User: The target is the anti-sigma-B factor antagonist from Actinomadura rubteroloni.

Target sequence: MMLTMAAPATDPDPRLDTTMRVAPGDGETMHLAVHGELDLATWAAFRDLLVSVADLWPRVVIDASGLTFCDARGLAALVAGAVRAERRGGRITLAHLRPNVAKVLRLAGLDRRFGLLAQGLRP

Starting nanobody, numbered sequentially: EVQLVESGGGLVQAGGSLRLSCAASGSIFSIAMMGWYRQAPGKQRVVVASIENDDTIYYSNSVKGRFTISRDNAKNTVYLQMNSLKPEDTAVYYCWLITSNFKAYWGQGTQVTVSS

Predicted complex (target, then binder):
């Protein structure tokens, strides 16, 4: 009955899953864990979530250990979030990037923006 | 799709109490987190309190010990009990929720004014 009621036709079949937890400490850091692929199918919804999270928490750490793919649209989503965070004096950082995704960020010149050097990840 | 309705705001003297309620309705995917933020005129949004689906609770330092967040999962409702109110608590308080499929929803806001 209710199981046959599909989500609105505009909801994508997600190939990206997220979880959120306020980090221990001063409560001003949101830990956002991401699993899946950040691409044409998933980037817009992730961008919107990330911008909303950046509006609420001054520091956002994206745990990218589960992020298996990121293309140019995925980078655009990350940049949109970072720009929003910077406007309020906050920041977004990426942690535990897989080598293939870290390489994409380095080639785009984004490694310093997301704090990869502070984590011991090479540019 | 999802609507959030806040209630319980108003004018109160310093030291007083208010209880905010926020009911969620509509096509709700699994809820990952609910909470409250506030925004005073000309100021940035500040998360006041949040509660995760595993009942992990956060409070901002400015309200810890004075405010209590709770929820009723059967009614998809989150509450904020605000005690020992101060003039600096004056703001519009917004309920929010975030679903596990990464959708975020915001209420219309309810004004809380604390006079000295």
């Amino acid at each position: 009955m209710m199981l046959t009621m599909a989500a609105p036709a505009t909801d994508p079949d997600p190939r990206l899953d997220t979880t959120m937890r306020v980090a221990p400490g001063d409560g001003e850091t949101m830990h956002l864990a991401v699993h899946g692929e950040l691409d044409l199918a998933t980037w817009a919804a992730f961008r919107d979530l990330l911008v909303s999270v950046a509006d609420l928490w001054p520091r956002v750490v994206i745990d990218a250990s589960g992020l298996t793919f990121c293309d140019a649209r995925g980078l655009a989503a990350l940049v949109a979030g970072a720009v929003r965070a910077e406007r309020r004096g906050g920041r977004i950082t990426l942690a535990h990037l897989r080598p293939n995704v870290a390489k994409v960020l380095r080639l785009a010149g984004l490694d310093r923006r997301f704090g990869l050097l502070a984590q011991g990840l090479r540019p | 799709e999802v609507q959030l309705v806040e209630s319980g705001g108003g004018l109160v003297q310093a030291g007083g109490s208010l209880r905010l309620s926020c009911a969620a309705s509509g096509s709700i995917f699994s809820i990952a987190m609910m909470g409250w933020y506030r925004q005073a005129p000309g100021k940035q949004r500040v998360v006041v309190a949040s509660i995760e689906n595993d009942d992990t609770i956060y409070y901002s330092n400015s309200v810890k010990g004075r405010f209590t967040i709770s929820r009723d999962n059967a009614k998809n409702t989150v509450y904020l009990q605000m005690n020992s109110l101060k003039p600096e608590d004056t703001a519009v308080y917004y309920c929010w929720l975030i679903t596990s499929n990464f959708k975020a929803y915001w209420g219309q806001g309810t004004q809380v004014t604390v006079s000295s």

Model: All structures and binding effects here are model predictions, so experiments might show something different.

User: What does Glu52→Pro + Ile98→Leu do to the nanobody?

Model: It gives a predicted loss, so the starting sequence remains the working design. Originally, Glu52 in CDR2 forms a salt bridge with target Arg21, and Ile98 in CDR3 rests against target Met20. Proline cannot supply that charge, but the candidate has no reliable pose, and either replacement could be responsible.

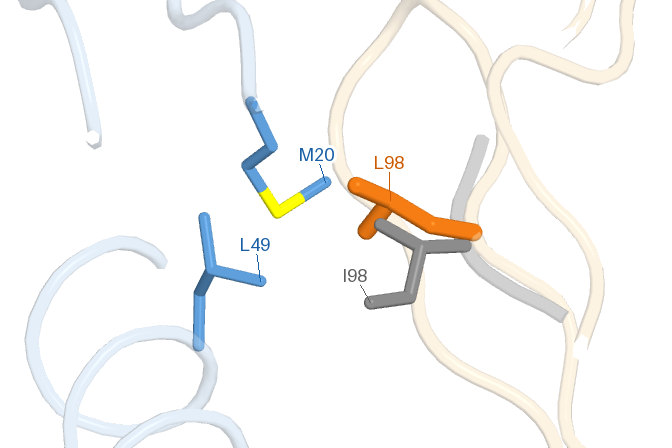
Ile98→Leu overlaid on the earlier pose near target Met20 and Leu49, with the old side chain gray, the new one orange and target residues blue. The close-ups each come from a single predicted structure, whose polar contacts are dashed; a bond that most other predictions lack is treated as absent in the text.

User: How about Asp54→Glu in CDR2?

Model: This underperforms in silico and is dropped. Asp54 also pairs with target Arg21. Glutamate keeps the charge, so its extra length may be the problem, though the new placement is too uncertain to tell.

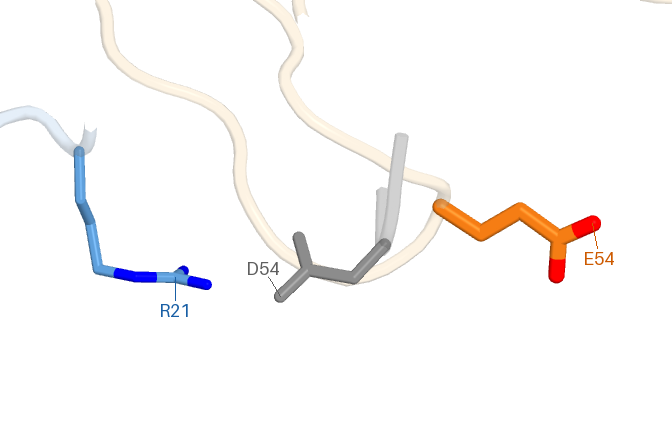
Asp54→Glu overlaid on the earlier pose beside target Arg21.

User: And Glu52→Ser + Phe102→Tyr?

Model: A predicted loss rules the pair out. Serine removes a charge facing target Arg21, while tyrosine adds a hydroxyl to a CDR3 ring that lies against target Ala45 and Leu49. Either could hurt, and no dependable pose emerges.

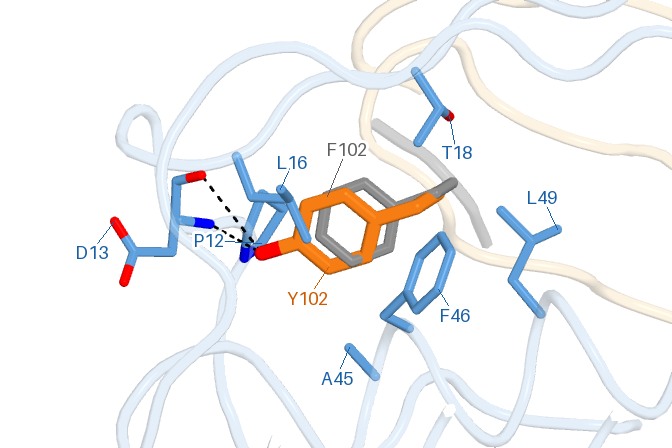
Phe102→Tyr with nearby target residues, including Ala45, Phe46 and Leu49.

User: What happens with Tyr58→Asn in CDR2?

Model: It outperforms in silico and becomes the working design. Tyr58 contacts target Val22 and Gly27, hydrogen-bonding to the latter's backbone; asparagine keeps only Val22. The pose shifts, and Phe102 leaves target Ala45, but Met33 reaches target Val22, Asn61 meets target Asp26, and Lys64 hydrogen-bonds to target Gly25's backbone. The smaller side chain may let the nanobody settle against this loop.

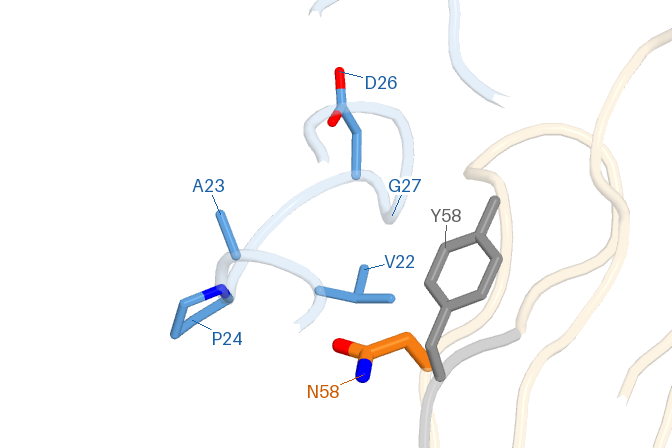
Tyr58→Asn beside target Val22, Asp26 and Gly27.

User: What about Phe29→Gly + Phe102→Met?

Model: The predicted gain is large, and both enter the working design. In CDR1, Phe29 touches target Pro8, whereas glycine has no lasting contact. Phe102 lies against target Asp17, Thr18 and Leu49; methionine keeps the last two and adds Leu16 and Phe46. Its flexible chain may fit this hydrophobic patch better, though this candidate cannot separate the two replacements.

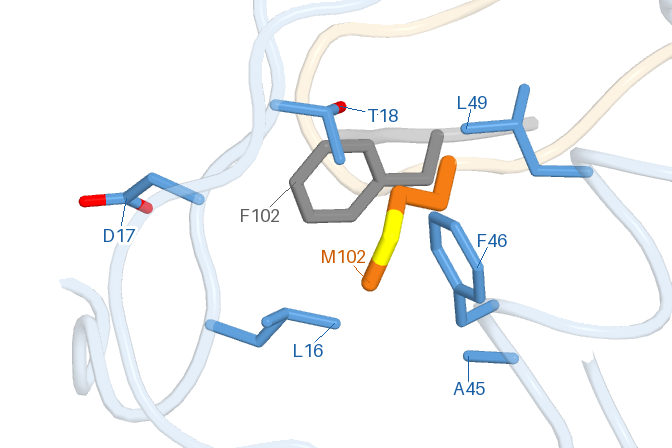
Phe102→Met among target Leu16, Thr18, Phe46 and Leu49.

User: How does Ala104→His in CDR3 fare?

Model: It underperforms badly in silico and is discarded. Alanine only grazes target Ser52, while histidine contacts and hydrogen-bonds to both Ser52 and the backbone of target Asp48. Ile98 gains target Leu49, but Trp106 loses target Leu56. The added bulk may disturb packing along this helix, outweighing the new bonds.

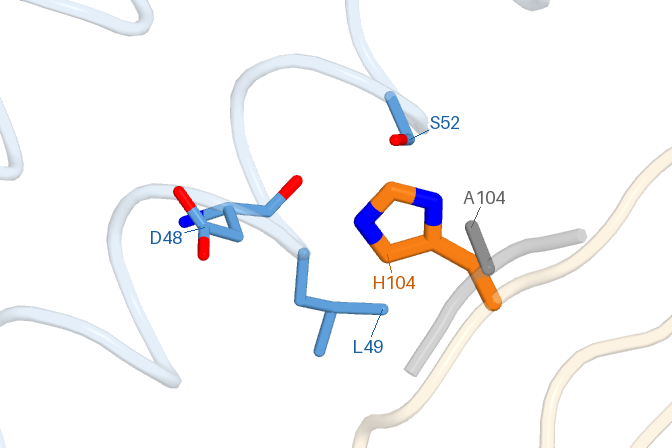
Ala104→His beside target Asp48, Leu49 and Ser52.

User: And Glu52→Val?

Model: That brings a large predicted loss, leaving Glu52 in place. Glutamate packs against target Arg21, pairs with its charge and hydrogen-bonds to target Val22's backbone. Valine merely brushes target Met20, and Met33 loses Val22 too. This strand seems to need a charged, hydrogen-bonding partner, consistent with the proline and serine candidates.

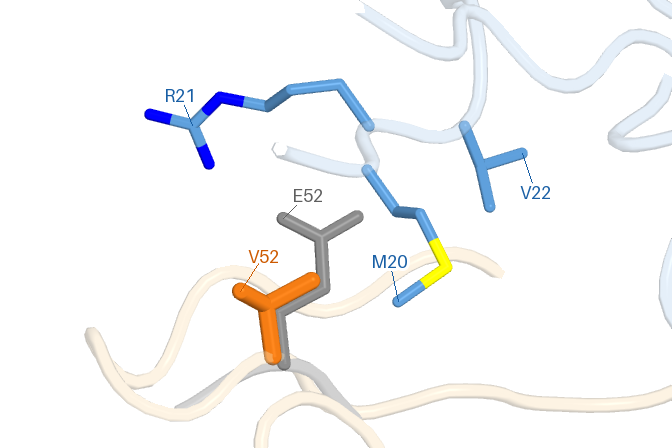
Glu52→Val near target Met20, Arg21 and Val22.

User: What comes of Ser50→Met + Tyr59→His in CDR2?

Model: The candidate heavily underperforms in silico and is set aside. Serine hardly reaches target Val22, while methionine presses on Val22 and target Trp57. Histidine gives up tyrosine's faint contact with target Asp26 and Gly27. The pose moves, breaking Met33's contact with Val22 and the hydrogen bonds from Glu52 and Lys64 to the target backbone. Crowding at position 50 is one possible cause.

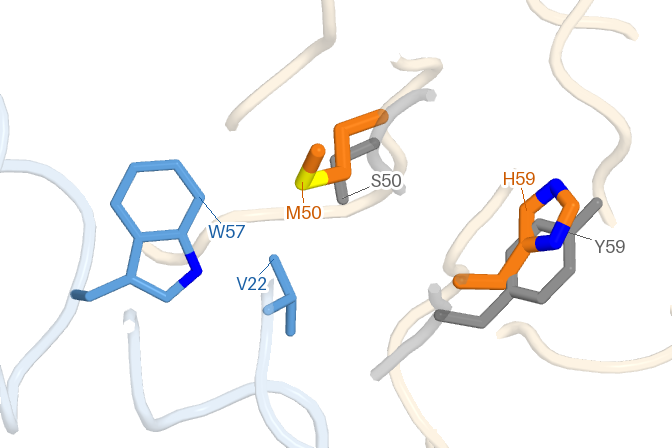
Ser50→Met + Tyr59→His with target Val22 and Trp57.

User: How about Met33→Tyr + Asn58→Tyr?

Model: A large predicted loss keeps both out. Met33 in CDR1 nestles among target Met20, Val22, Met30 and Trp57, and Asn58 touches Val22. The rings may crowd this area, but there is no trustworthy pose to check, and returning to Tyr58 could itself account for some of the loss.

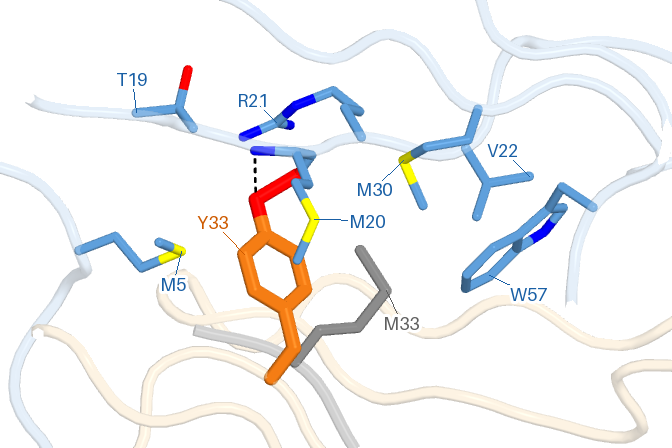
Met33→Tyr amid target Met20, Val22, Met30 and Trp57.

User: What does Ser50→Tyr do alone?

Model: It also underperforms by a wide margin in silico and is rejected. Replacing serine's light touch on target Val22 with a ring leaves the pose unresolved. Together with the methionine candidate, this suggests little room here.

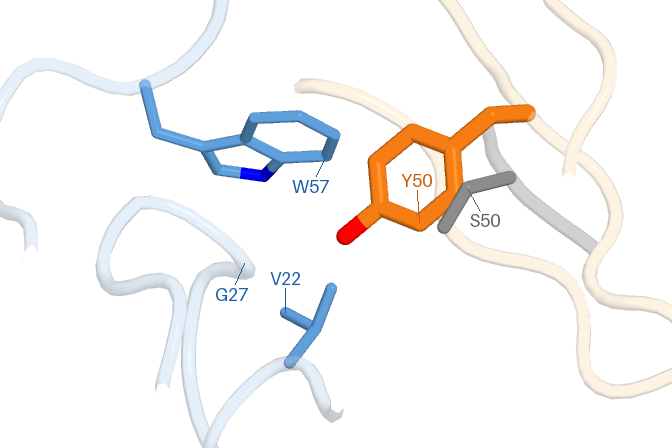
Ser50→Tyr near target Val22, Gly27 and Trp57.

User: And Asp55→Gly in the nanobody's CDR2?

Model: Predicted binding is essentially unchanged, and the working design keeps aspartate. Neither residue maintains contact with the target, which probably explains the tolerance.

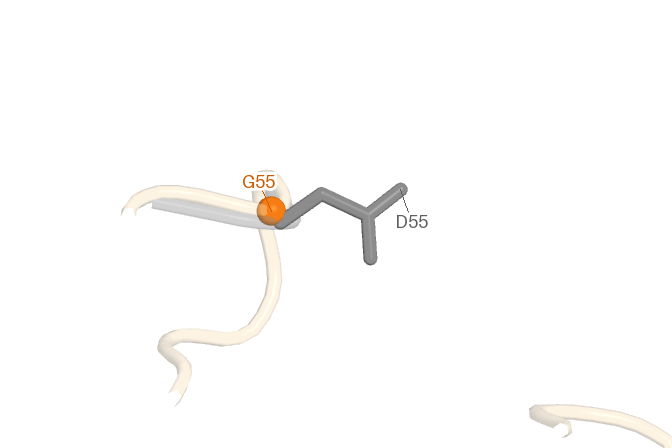
Asp55→Gly, with no target residue close enough to draw.

User: What about Met33→Ile?

Model: This yields a predicted gain and joins the working design. Isoleucine retains target Met20 and Trp57 but gives up Val22 and Met30. The contacts alone do not explain the gain; perhaps a stiffer, branched hydrophobic side chain sits more snugly.

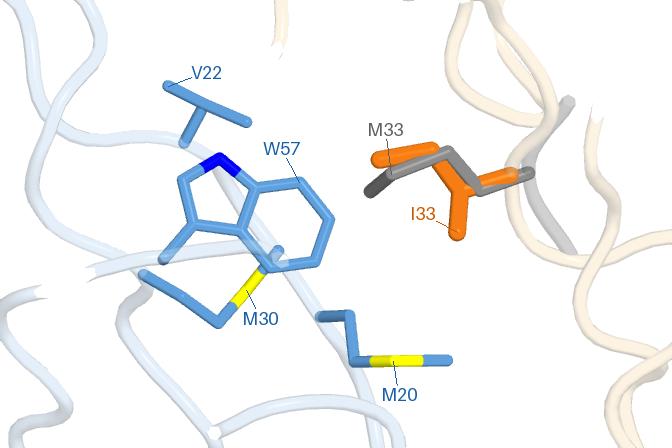
Met33→Ile with target Met20, Val22, Met30 and Trp57.

User: How does Ile33→Lys + Asp54→Gln turn out?

Model: The predicted loss is large, so neither stays. Lysine puts a charge where isoleucine meets target Met20 and Trp57, and glutamine removes one near target Arg21, which Asp54 now only skims. Both are plausible costs, but the candidate cannot be placed with confidence.

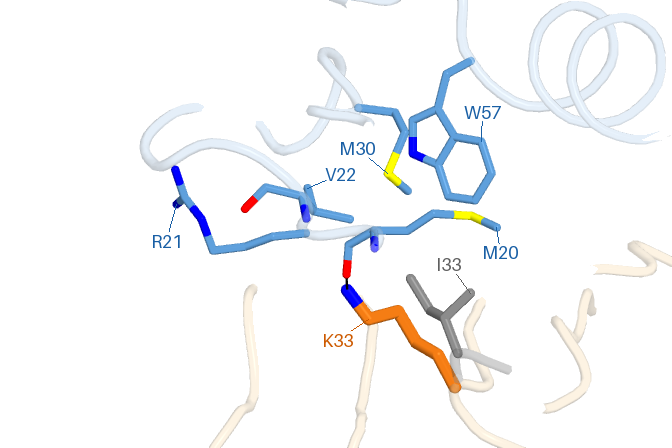
Ile33→Lys near target Met20, Arg21 and Trp57.

User: And Ile98→Lys?

Model: It underperforms sharply in silico, and Ile98 stays. Lysine touches the same target residues, Met20 and Leu49, but likely pays for bringing a charge between them. Ile33 loses target Trp57 and Trp106 loses target Leu56, which a salt bridge gained between Arg45 and target Asp55 apparently cannot offset.

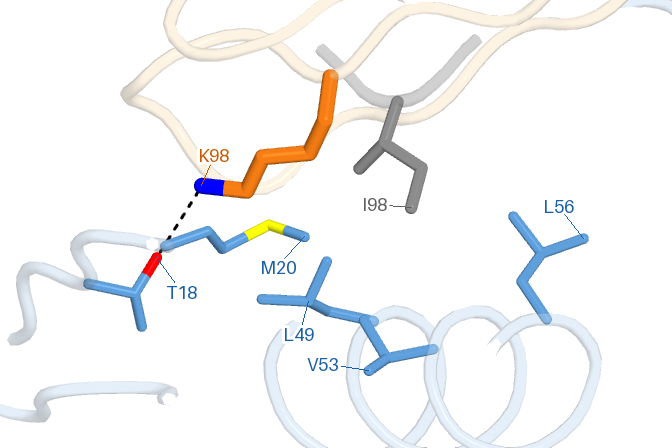
Ile98→Lys among target Met20, Leu49, Val53 and Leu56.

User: What happens with Asn58→Asp + Ile98→Val?

Model: Here the result is a large predicted loss, and the working design stands. Aspartate adds charge where Asn58 meets target Val22, and valine shortens the side chain reaching target Met20 and Leu49. No credible pose shows which matters more.

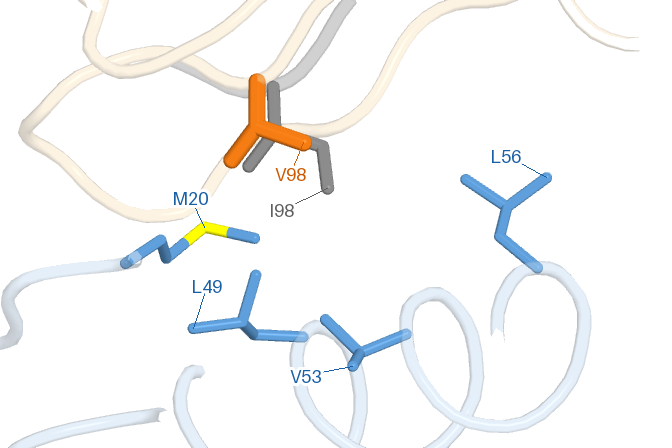
Ile98→Val near target Met20, Leu49, Val53 and Leu56.

User: What if Met102→Phe restores the original residue?

Model: The reversal strongly underperforms in silico, so methionine remains. Phenylalanine keeps target Thr18 and Leu49 and picks up Met20, but loses Leu16 and Phe46. This isolates position 102, supporting the idea that methionine contributes to the earlier paired gain by reaching those two hydrophobic residues.

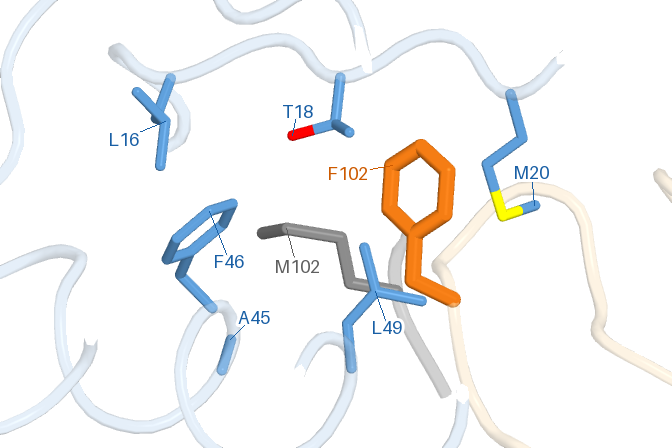
Met102→Phe among target Leu16, Thr18, Met20, Phe46 and Leu49.

User: And Asn58→Ile?

Model: The two are about level in silico, and asparagine is retained. Both touch target Val22, although with isoleucine Gln44 loses its hydrogen bond to target Arg88's backbone. Modest size may matter more than polarity at position 58.

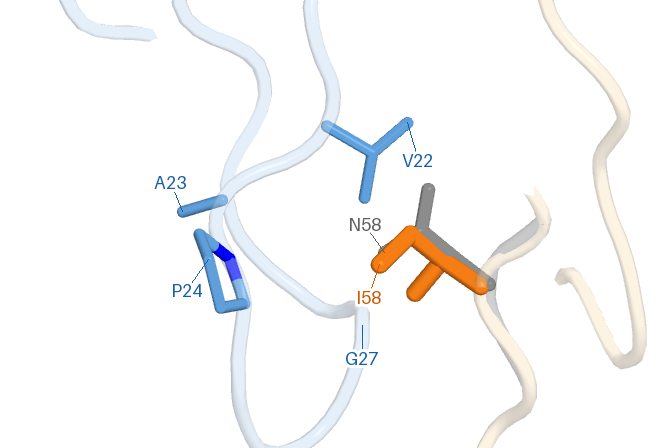
Asn58→Ile beside target Val22, Ala23, Pro24 and Gly27.

User: What does Ile33→Ala do?

Model: It causes a large predicted loss and is not kept. Alanine loses target Met20 and Trp57, probably because it is too short. Met102 also slips off target Leu16, although Arg45 gains a salt bridge with target Asp55.

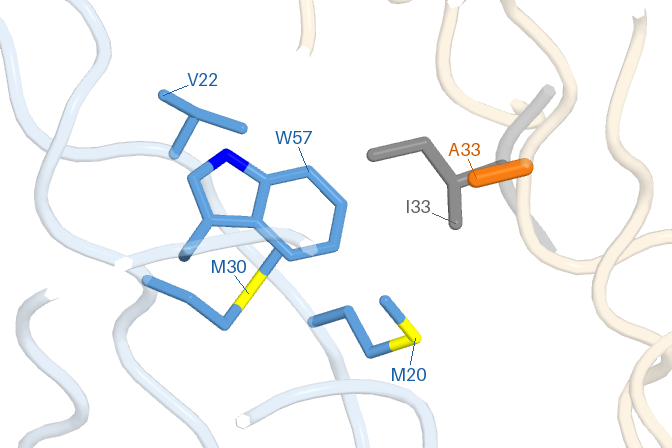
Ile33→Ala with target Met20, Val22, Met30 and Trp57.

User: Which design is best overall?

Model: The one carrying Phe29→Gly + Met33→Ile + Tyr58→Asn + Phe102→Met, which far outperforms the start in silico and has a confidently predicted interface.

Final sequence: EVQLVESGGGLVQAGGSLRLSCAASGSIGSIAIMGWYRQAPGKQRVVVASIENDDTINYSNSVKGRFTISRDNAKNTVYLQMNSLKPEDTAVYYCWLITSNMKAYWGQGTQVTVSS

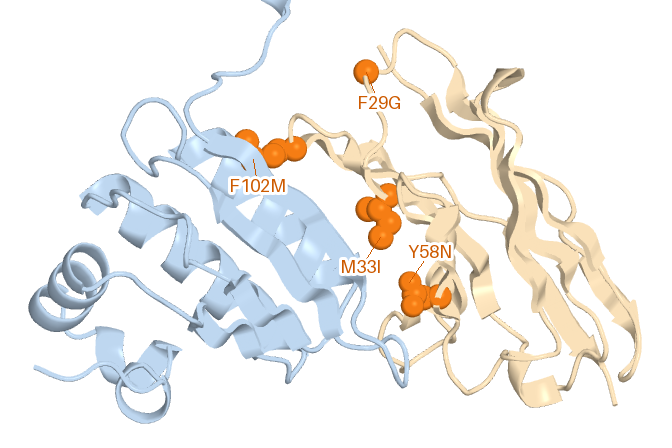
The final complex, with the target pale blue, the nanobody pale orange and side chains differing from the start as orange spheres.

User: What does this target want from a binder?

Model: The predictions favor well-fitted hydrophobic side chains: Ile33 against target Met20 and Trp57, Ile98 against target Met20 and Leu49, and flexible Met102 reaching target Leu16, Thr18, Phe46 and Leu49. Tyr37, Val47, Trp96 and Trp106 surround target Leu56, though no candidate varies them.

Among polar contacts, they favor acidic Glu52 facing target Arg21 and the Val22 backbone. Gln44 and Arg45 hydrogen-bond to target Arg88's backbone, and Lys64 to target Gly25's, also untested. Position 58 suits a modest, uncharged residue beside target Val22.

They argue against bulk at nanobody positions 50 and 104, aromatic rings at 58 and 102, alanine at 33 and charge within the hydrophobic patch. Extra contacts appear to help only when the surrounding fit survives.